# Tuning a minibinder against a YbaK domain protein

The target was a YbaK/aminoacyl-tRNA synthetase-associated domain-containing protein from the Microgenomates group.

Target sequence: MMKNVLDLLDSLDVKYVKHDHPAVFTCDEADKYWVNTQAAHTKNLFLKAEKPPHKYFLYILECKKRADLKQLAMNLGTDRLTFGKENELKQILGLTPGSVSPFGLINDKDHQVTVLIDHELSTMNYLLFHPNTNTATLEISRAGFDLFLNHTGHLAHPV

Starting binder sequence: QINRIRRELRRAAREIAKKDKPNESFYFLFQQVVEQFPAPDILRAAKKELGKVKNENGKAFLRFAIKFLEENREEREAEDRAAEARRRAR

Predicted starting complex, target first:
């Protein structure tokens, strides 16, 4: 699974730096192993509008920030946002619950997922993602991430 | 709002109880609660719910949540203050 992500990034000539580390569960734990003031540690929330037919979202934000899902729903003009279920995560993004990341967007062939990127990330030149494990971190330039999204047929919408 | 948090934690604990590999889902389900509610309220709700849950995997989930919140208290409280400030600025 992670090998497939790295192979895909290589085939797209998307540059990345892979950092291996002991398991981490928080931003503060992860920060102990490195600090790059030009990179944001991200978290990725798989969300859906509560009422069927569900609209799905992948919300990418700085991992220390708590999402305001009520405000997000109001800004998007959708019904109440809730989290996508584990079976939806697997069916749409091909991911397990321990591995929510934008790299699963390669599996969203029907483009059911709208990608949202928090506006506070707009000034960051690099983004950090956990690729299917909490023992590795990929550092990718914002331009490289946008290239990946373009390949999958998605755009990051600022929110 | 503490009763709503307890319902969400109970729902997560029941989902954990059904799983063959429950630890894979701990953070995923816990994150859903953390994103919706202030940390002190979650901690109080989790301690109360731990006393009521009978399934061992559900108890393990609640102990994970309590440990996480106690070990990350300063970080979570800072996030709560920042979230409140953003709401007032709107």
């Amino acid at each position: 699974m992670m090998k497939n992500v790295l192979d895909l990034l290589d085939s797209l000539d998307v540059k990345y730096v892979k950092h291996d580390h002991p398991a981490v569960f928080t931003c503060d734990e992860a920060d102990k192993y490195w600090v790059n003031t030009q990179a944001a540690h991200t978290k990725n929330l798989f969300l859906k509008a509560e009422k069927p037919p569900h609209k799905y979202f992948l919300y990418i934000l700085e991992c220390k920030k708590r999402a305001d899902l009520k405000q997000l729903a109001m800004n998007l003009g959708t019904d109440r946002l809730t989290f996508g279920k584990e079976n939806e995560l697997k069916q749409i993004l091909g991911l397990t619950p321990g591995s929510v990341s934008p790299f699963g967007l390669i599996n969203d062939k029907d483009h059911q997922v709208t990608v949202l990127i928090d506006h506070e990330l707009s000034t960051m030149n690099y983004l950090l993602f956990h690729p299917n494990t909490n023992t590795a971190t990929l550092e990718i330039s914002r331009a490289g991430f946008d290239l990946f999204l373009n390949h999958t047929g998605h755009l990051a919408h600022p929110v | 709002q503490i009763n709503r948090i307890r319902r969400e934690l109970r729902r997560a604990a029941r989902e954990i109880a059904k799983k063959d590999k429950p630890n894979e889902s701990f953070y995923f389900l816990f994150q859903q609660v953390v994103e919706q509610f202030p940390a002190p309220d979650i901690l109080r709700a989790a301690k109360k719910e731990l006393g009521k849950v009978k399934n061992e995997n559900g108890k393990a989930f609640l102990r994970f949540a309590i440990k996480f919140l106690e070990e990350n208290r300063e970080e979570r409280e800072a996030e709560d203050r920042a979230a409140e400030a953003r709401r007032r600025a709107r």

All structures and binding outcomes described here were predicted by computation, and none came from an assay.

## Helices 2 and 4 and the neighbouring loops

The first design changed binder Arg86 to His, a mutation predicted to be tolerated, with essentially no change in binding. In helix 4, the arginine had packed against target Lys65 despite their shared positive charge. Histidine kept the packing without that repulsion, while binder Tyr27 gained contact with target Phe25 and binder Ala83 with target Arg66. These shifts brought no net benefit, and the starting design remained the template.

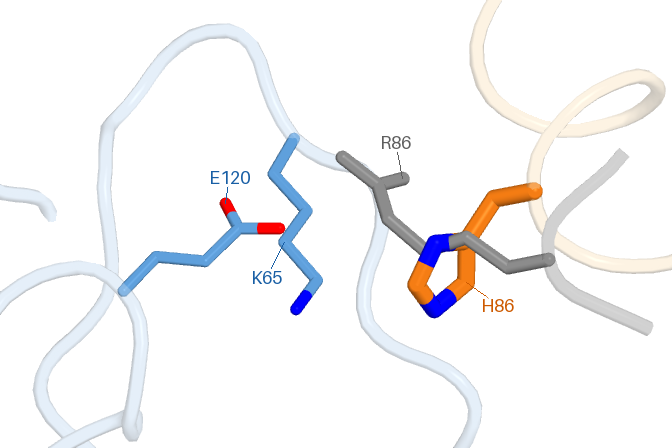
Arg86 to His beside target Lys65 and Glu120, with the old side chain in gray, the new one in orange and target residues in blue. These views use one predicted model apiece and draw its polar contacts as dashes; the text follows the consensus of the predictions, so the two can differ.

Changing Phe28 to Ile together with Glu79 to Ala was predicted to be highly damaging. From helix 2, the phenylalanine had rested on target Glu86, Pro97 and Val100, while the glutamate in helix 4 lay against target Lys64. The variant could not be placed reliably on the target. Both replacements were smaller and may have removed useful packing, but their effects could not be separated.

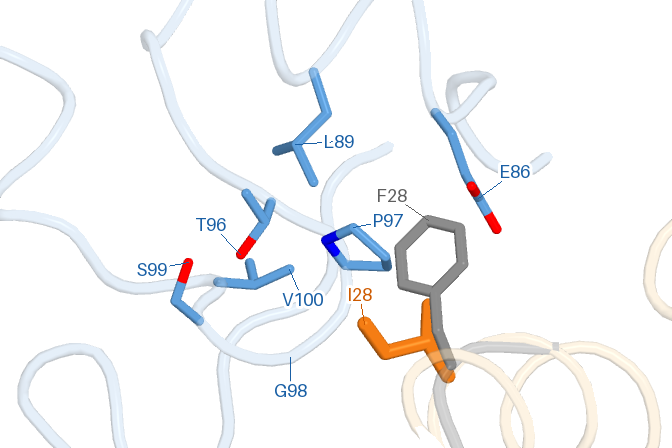
Phe28 to Ile, laid onto the earlier design's pose, near target Glu86, Leu89, Pro97 and Val100.

With Gln32 to Ile and Asp80 to Leu, the modelled interaction got weaker. Binder Gln32 had packed on target Phe83, and binder Asp80 had formed a salt bridge with target Arg66. No dependable binding arrangement emerged. Leucine cannot pair with a positive charge, which offered a plausible explanation, although the branched isoleucine might also have fitted poorly.

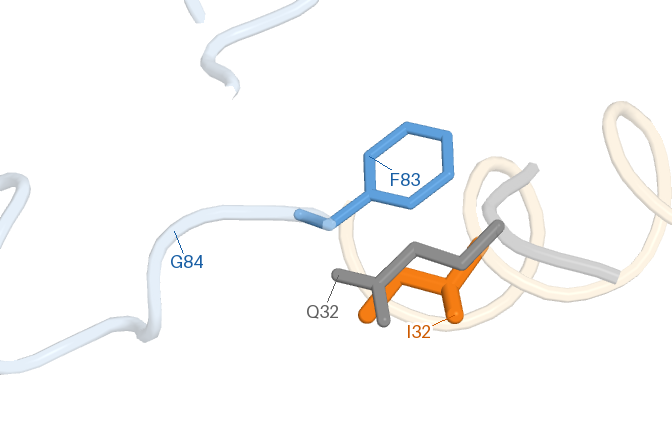
Gln32 to Ile beside target Phe83 and Gly84.

A design combining Glu15 to Ala with Gln32 to Asp was expected to be a much weaker binder, and its position on the target was uncertain. Glu15, in helix 1, had made no lasting target contact. Suspicion therefore fell on position 32, where a short, charged aspartate would be a poor partner for the ring of target Phe83, though an indirect effect of Ala15 remained possible.

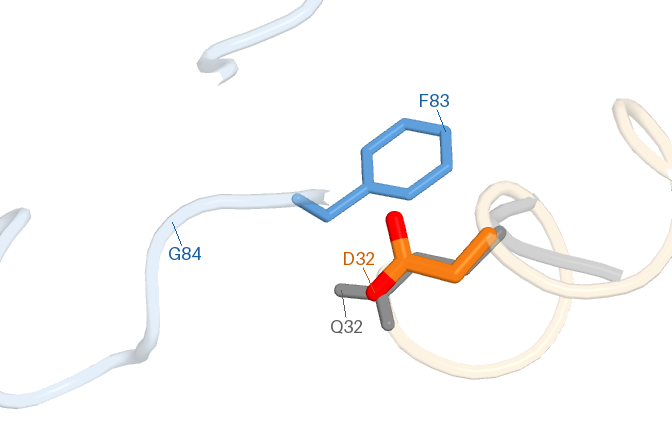
Gln32 to Asp, laid onto the earlier design's pose, beside target Phe83 and Gly84.

Lys19 to Pro, paired with Glu35 to Asp, made the modelled interaction much weaker. The binder's loop lysine had formed a salt bridge with target Glu86. Glu35, in helix 2, had paired with target Lys43, packed on target Leu45 and Phe83, and hydrogen-bonded to the backbone of target Ala67. The variant had no convincing docked structure. Proline removes a charge and constrains the loop, while aspartate keeps its charge but loses reach, so either could have been responsible.

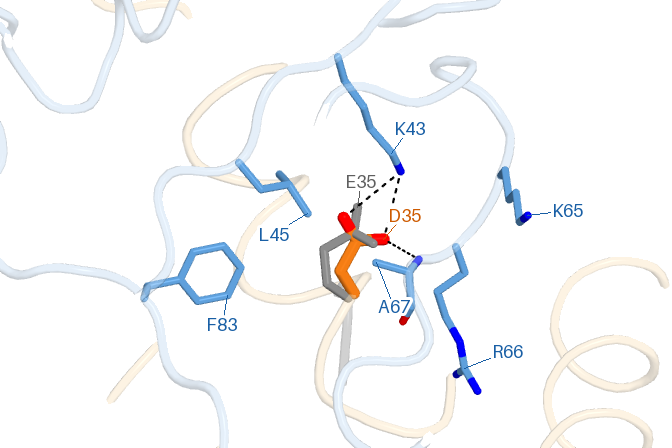
Glu35 to Asp among target Lys43, Leu45, Arg66, Ala67 and Phe83.

The combination of Lys19 to Tyr and Arg87 to Val was predicted to be damaging. Tyrosine still reached target Glu86, but through packing and a hydrogen bond in place of the salt bridge. In helix 4, valine removed a positive charge close to target Arg66 and made no regular contact of its own. Relieving that repulsion may not have compensated for the lost ion pair.

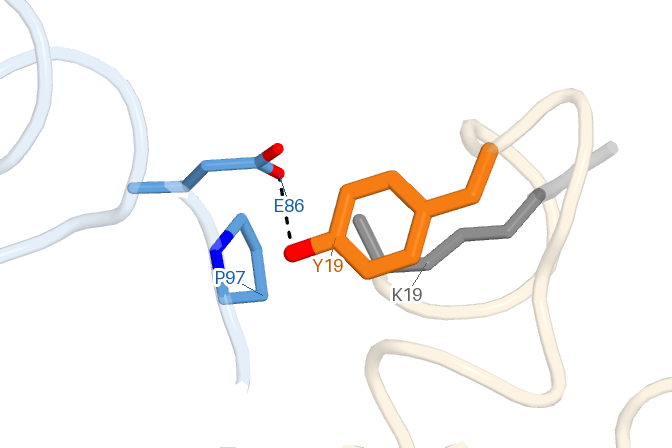
Lys19 to Tyr beside target Glu86 and Pro97.

Phe37 to Gln, made alone, gave a design expected to be a much weaker binder. This residue, in the loop after helix 2, had hydrogen-bonded through its backbone to target Arg66. Glutamine has the same backbone groups, yet the complex could no longer be modelled with confidence. The aromatic ring may have held the loop in shape, something the target contacts alone could not show.

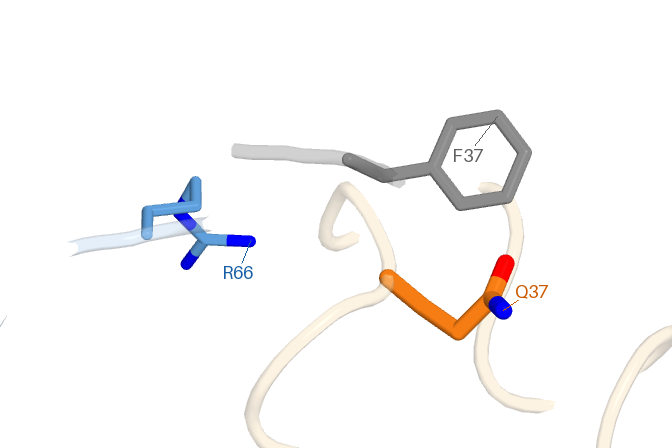
Phe37 to Gln beside target Arg66.

## Around the start of helix 2

Changing Tyr27 to Trp was predicted to be advantageous. The tyrosine had only grazed target Phe25, whereas tryptophan packed against target Thr26. Its larger ring system probably spanned the gap to this target loop more effectively. The design became the new template.

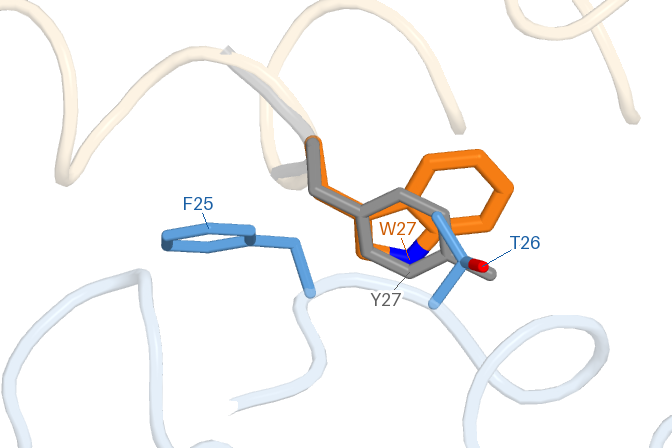
Tyr27 to Trp beside target Phe25 and Thr26.

The modelled interaction got much weaker when Phe28 to Leu was combined with Arg86 to Asn. In the template, binder Phe28 covered target Lys85, Glu86, Pro97 and Val100, but leucine retained only Glu86 and Pro97. Binder Asn86 scarcely reached target Lys65, and a gained contact between binder Asn72 and target Thr26 did not make up the difference. Lost packing at either mutated site could explain the result.

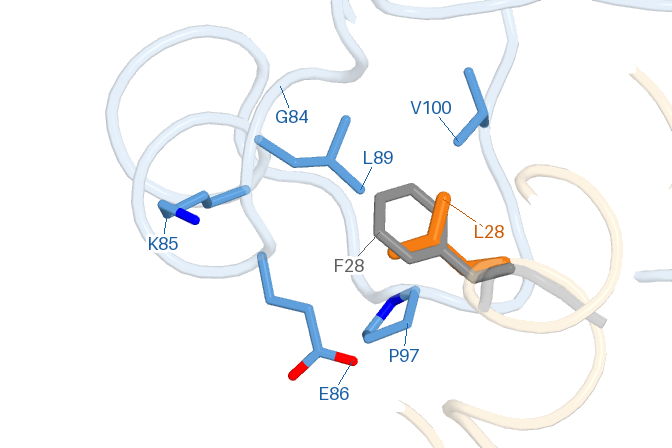
Phe28 to Leu near target Lys85, Glu86, Pro97 and Val100.

Ser25 to Asn, together with a reversal of Trp27 to Tyr, was predicted to be very damaging. Binder Ser25 had hydrogen-bonded to target Glu86, while asparagine merely brushed Glu86 and Pro97. Tyrosine still packed on target Thr26, and binder Arg76 gained a hydrogen bond to the backbone of target Lys64. Giving up tryptophan presumably cost something, and the lost serine bond probably added to it.

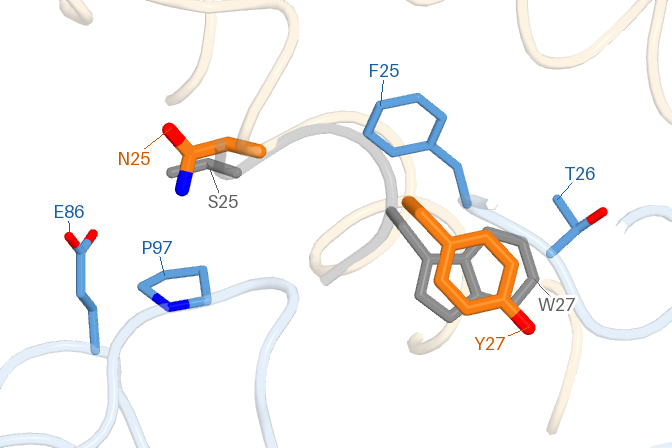
Trp27 to Tyr and Ser25 to Asn, with target Phe25, Thr26, Glu86 and Pro97.

A design carrying Phe37 to Gln and Arg86 to Asp was expected to bind far more weakly than the template. With no trustworthy model of the complex, neither the backbone bond to target Arg66 nor the packing on target Lys65 could be confirmed. Aspartate might in principle complement that lysine, but it did not rescue a design containing Gln37, which had already been predicted to do great harm alone.

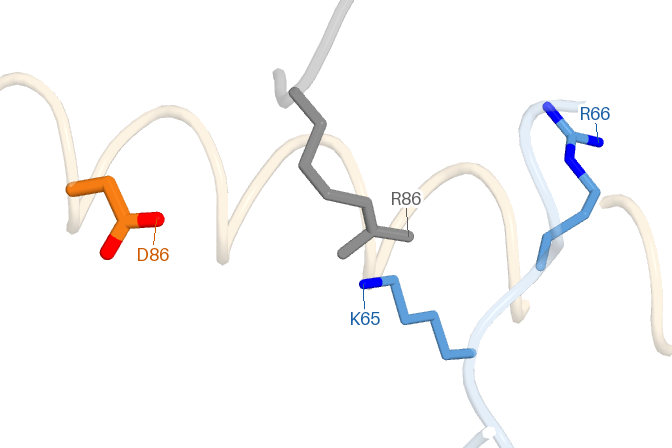
Arg86 to Asp, laid onto the earlier design's pose, beside target Lys65 and Arg66.

On its own, Phe28 to Asn made the modelled interaction much weaker and left the binder's placement unresolved. A small polar amide was unlikely to replace the ring's broad contact with target Lys85, Glu86, Pro97 and Val100. This mutation isolated the importance of position 28. Taken with the isoleucine and leucine designs, it suggested that aromatic size and shape mattered as well as hydrophobicity.

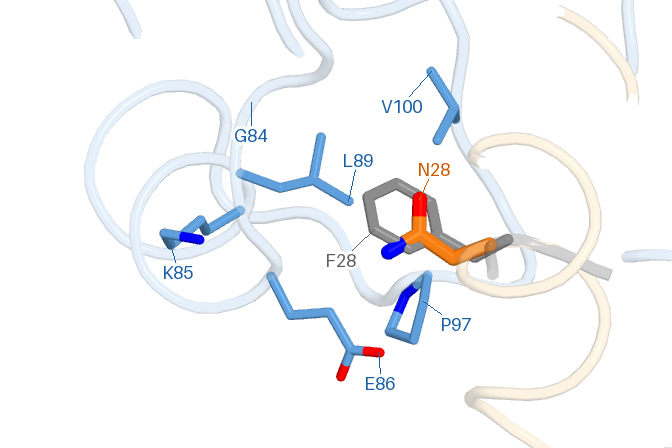
Phe28 to Asn, laid onto the earlier design's pose, near target Lys85, Glu86, Pro97 and Val100.

## Along the length of helices 2 and 4

Leu29 to Tyr and Glu79 to Ile produced a design expected to be a much stronger binder. Leucine had made only glancing contact with target Glu86, to which tyrosine now formed a hydrogen bond. Isoleucine kept the packing on target Lys64 and extended it to Arg66, probably using the hydrocarbon portions of those long side chains. Binder Glu75 also gained packing on target Asp28. Neither mutation could be credited separately, and both were carried into the new template.

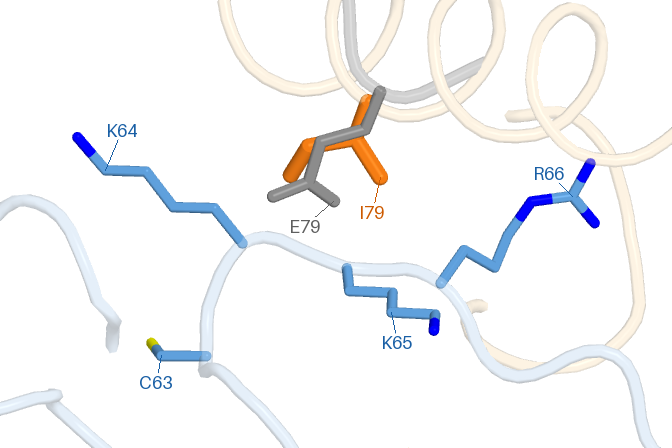
Glu79 to Ile beside target Lys64, Lys65 and Arg66.

Lengthening Asp80 to Glu was predicted to be highly damaging. Although the charge was unchanged, the salt bridge with target Arg66 disappeared. Binder Ile79 and Ala83 also lost their packing on that arginine, and binder Glu75 lost its packing on target Asp28. The shorter aspartate apparently had the geometry needed to hold this stretch of helix 4 against the target.

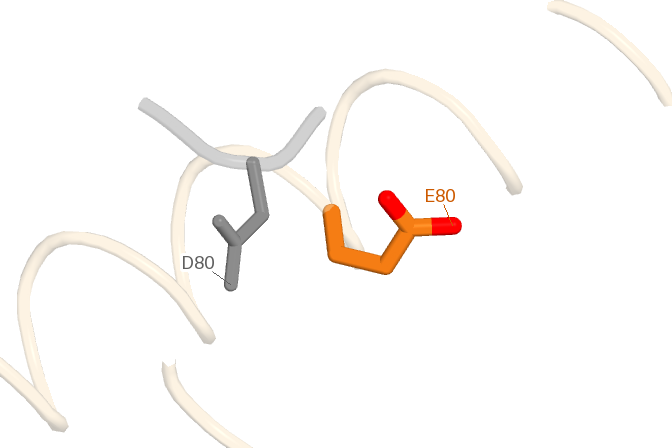
Asp80 to Glu, with the old binder laid onto the new pose and no target residue close enough to draw.

With Glu35 to Gln, the modelled interaction got much weaker. Glutamine still packed on target Lys43 and Leu45, but the salt bridge to Lys43 became a neutral hydrogen bond. Contacts with target Phe83 and the Ala67 backbone were lost, as was the packing of binder Gln31 on target Leu45. Because the two side chains are nearly the same size, the negative charge seemed to be what anchored this cluster.

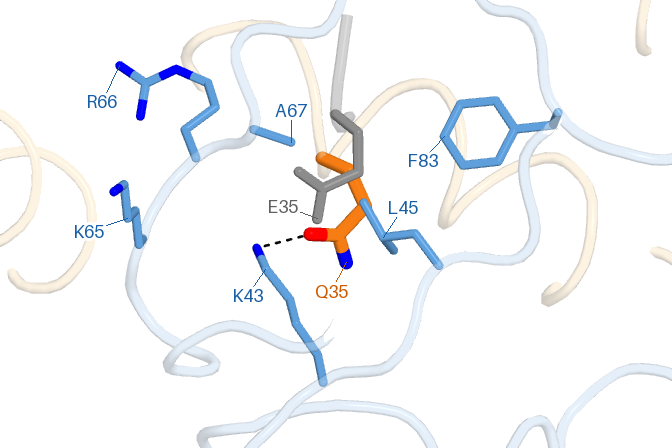
Glu35 to Gln among target Lys43, Leu45, Arg66, Ala67 and Phe83.

Asn23 to Glu, made with Arg73 to Lys, was predicted to be advantageous, and both mutations were kept. Neither binder position, in helix 2 and helix 4 respectively, touched the target consistently before or after. The contacts therefore did not explain the gain, although an effect on helix stability or overall charge was conceivable.

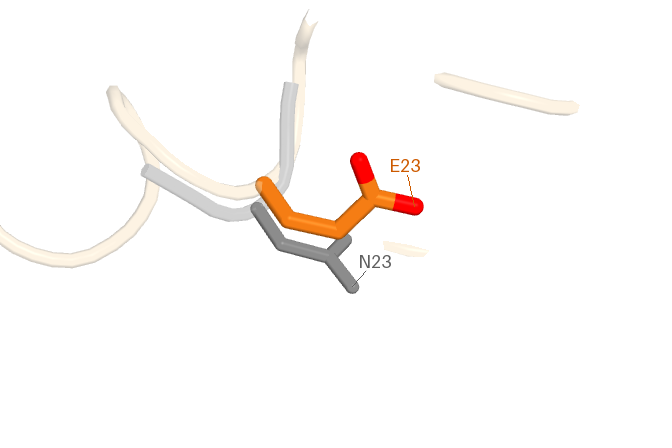
Asn23 to Glu, with no target residue close enough to draw.

## The interface as a whole

That last design was the best overall, carrying Glu23, Trp27, Tyr29, Lys73 and Ile79. It had a confidently modelled interface and was expected to be a much stronger binder than the starting design.

Final binder sequence: QINRIRRELRRAAREIAKKDKPEESFWFYFQQVVEQFPAPDILRAAKKELGKVKNENGKAFLRFAIKFLEENKEEREAIDRAAEARRRAR

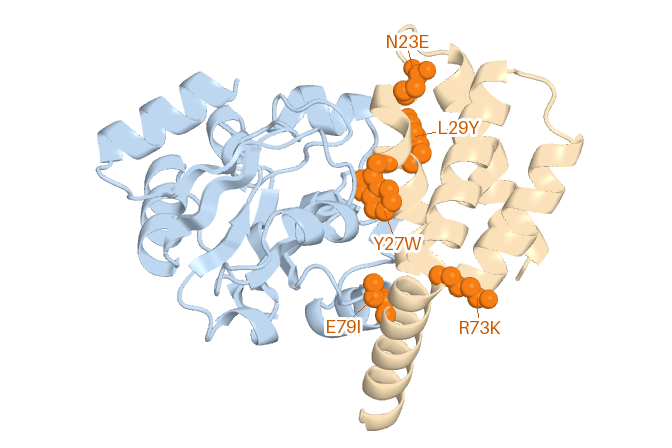
The final complex, with the target in pale blue, the binder in pale orange and side chains that differ from the start as orange spheres.

Against this target, the predictions favored precisely placed acids on the binder: glutamate at 35 for target Lys43 and aspartate at 80 for target Arg66. They also favored large aromatics, with Phe28 over the patch around target Pro97, Phe37 in the loop, and Trp27, although its packing on target Thr26 was not a steady feature of the final model.

On evidence from paired mutations, the predictions preferred binder Lys19, Ser25 and Tyr29 as polar partners for target Glu86, Gln32 against target Phe83, and hydrophobic Ile79 against target Lys64 and Arg66. Binder position 86 accepted either arginine or histidine. The changes to avoid were shrinking the aromatics or making them polar, neutralizing Glu35, and altering the reach of either acid, since even conservative substitutions there were predicted to weaken binding greatly.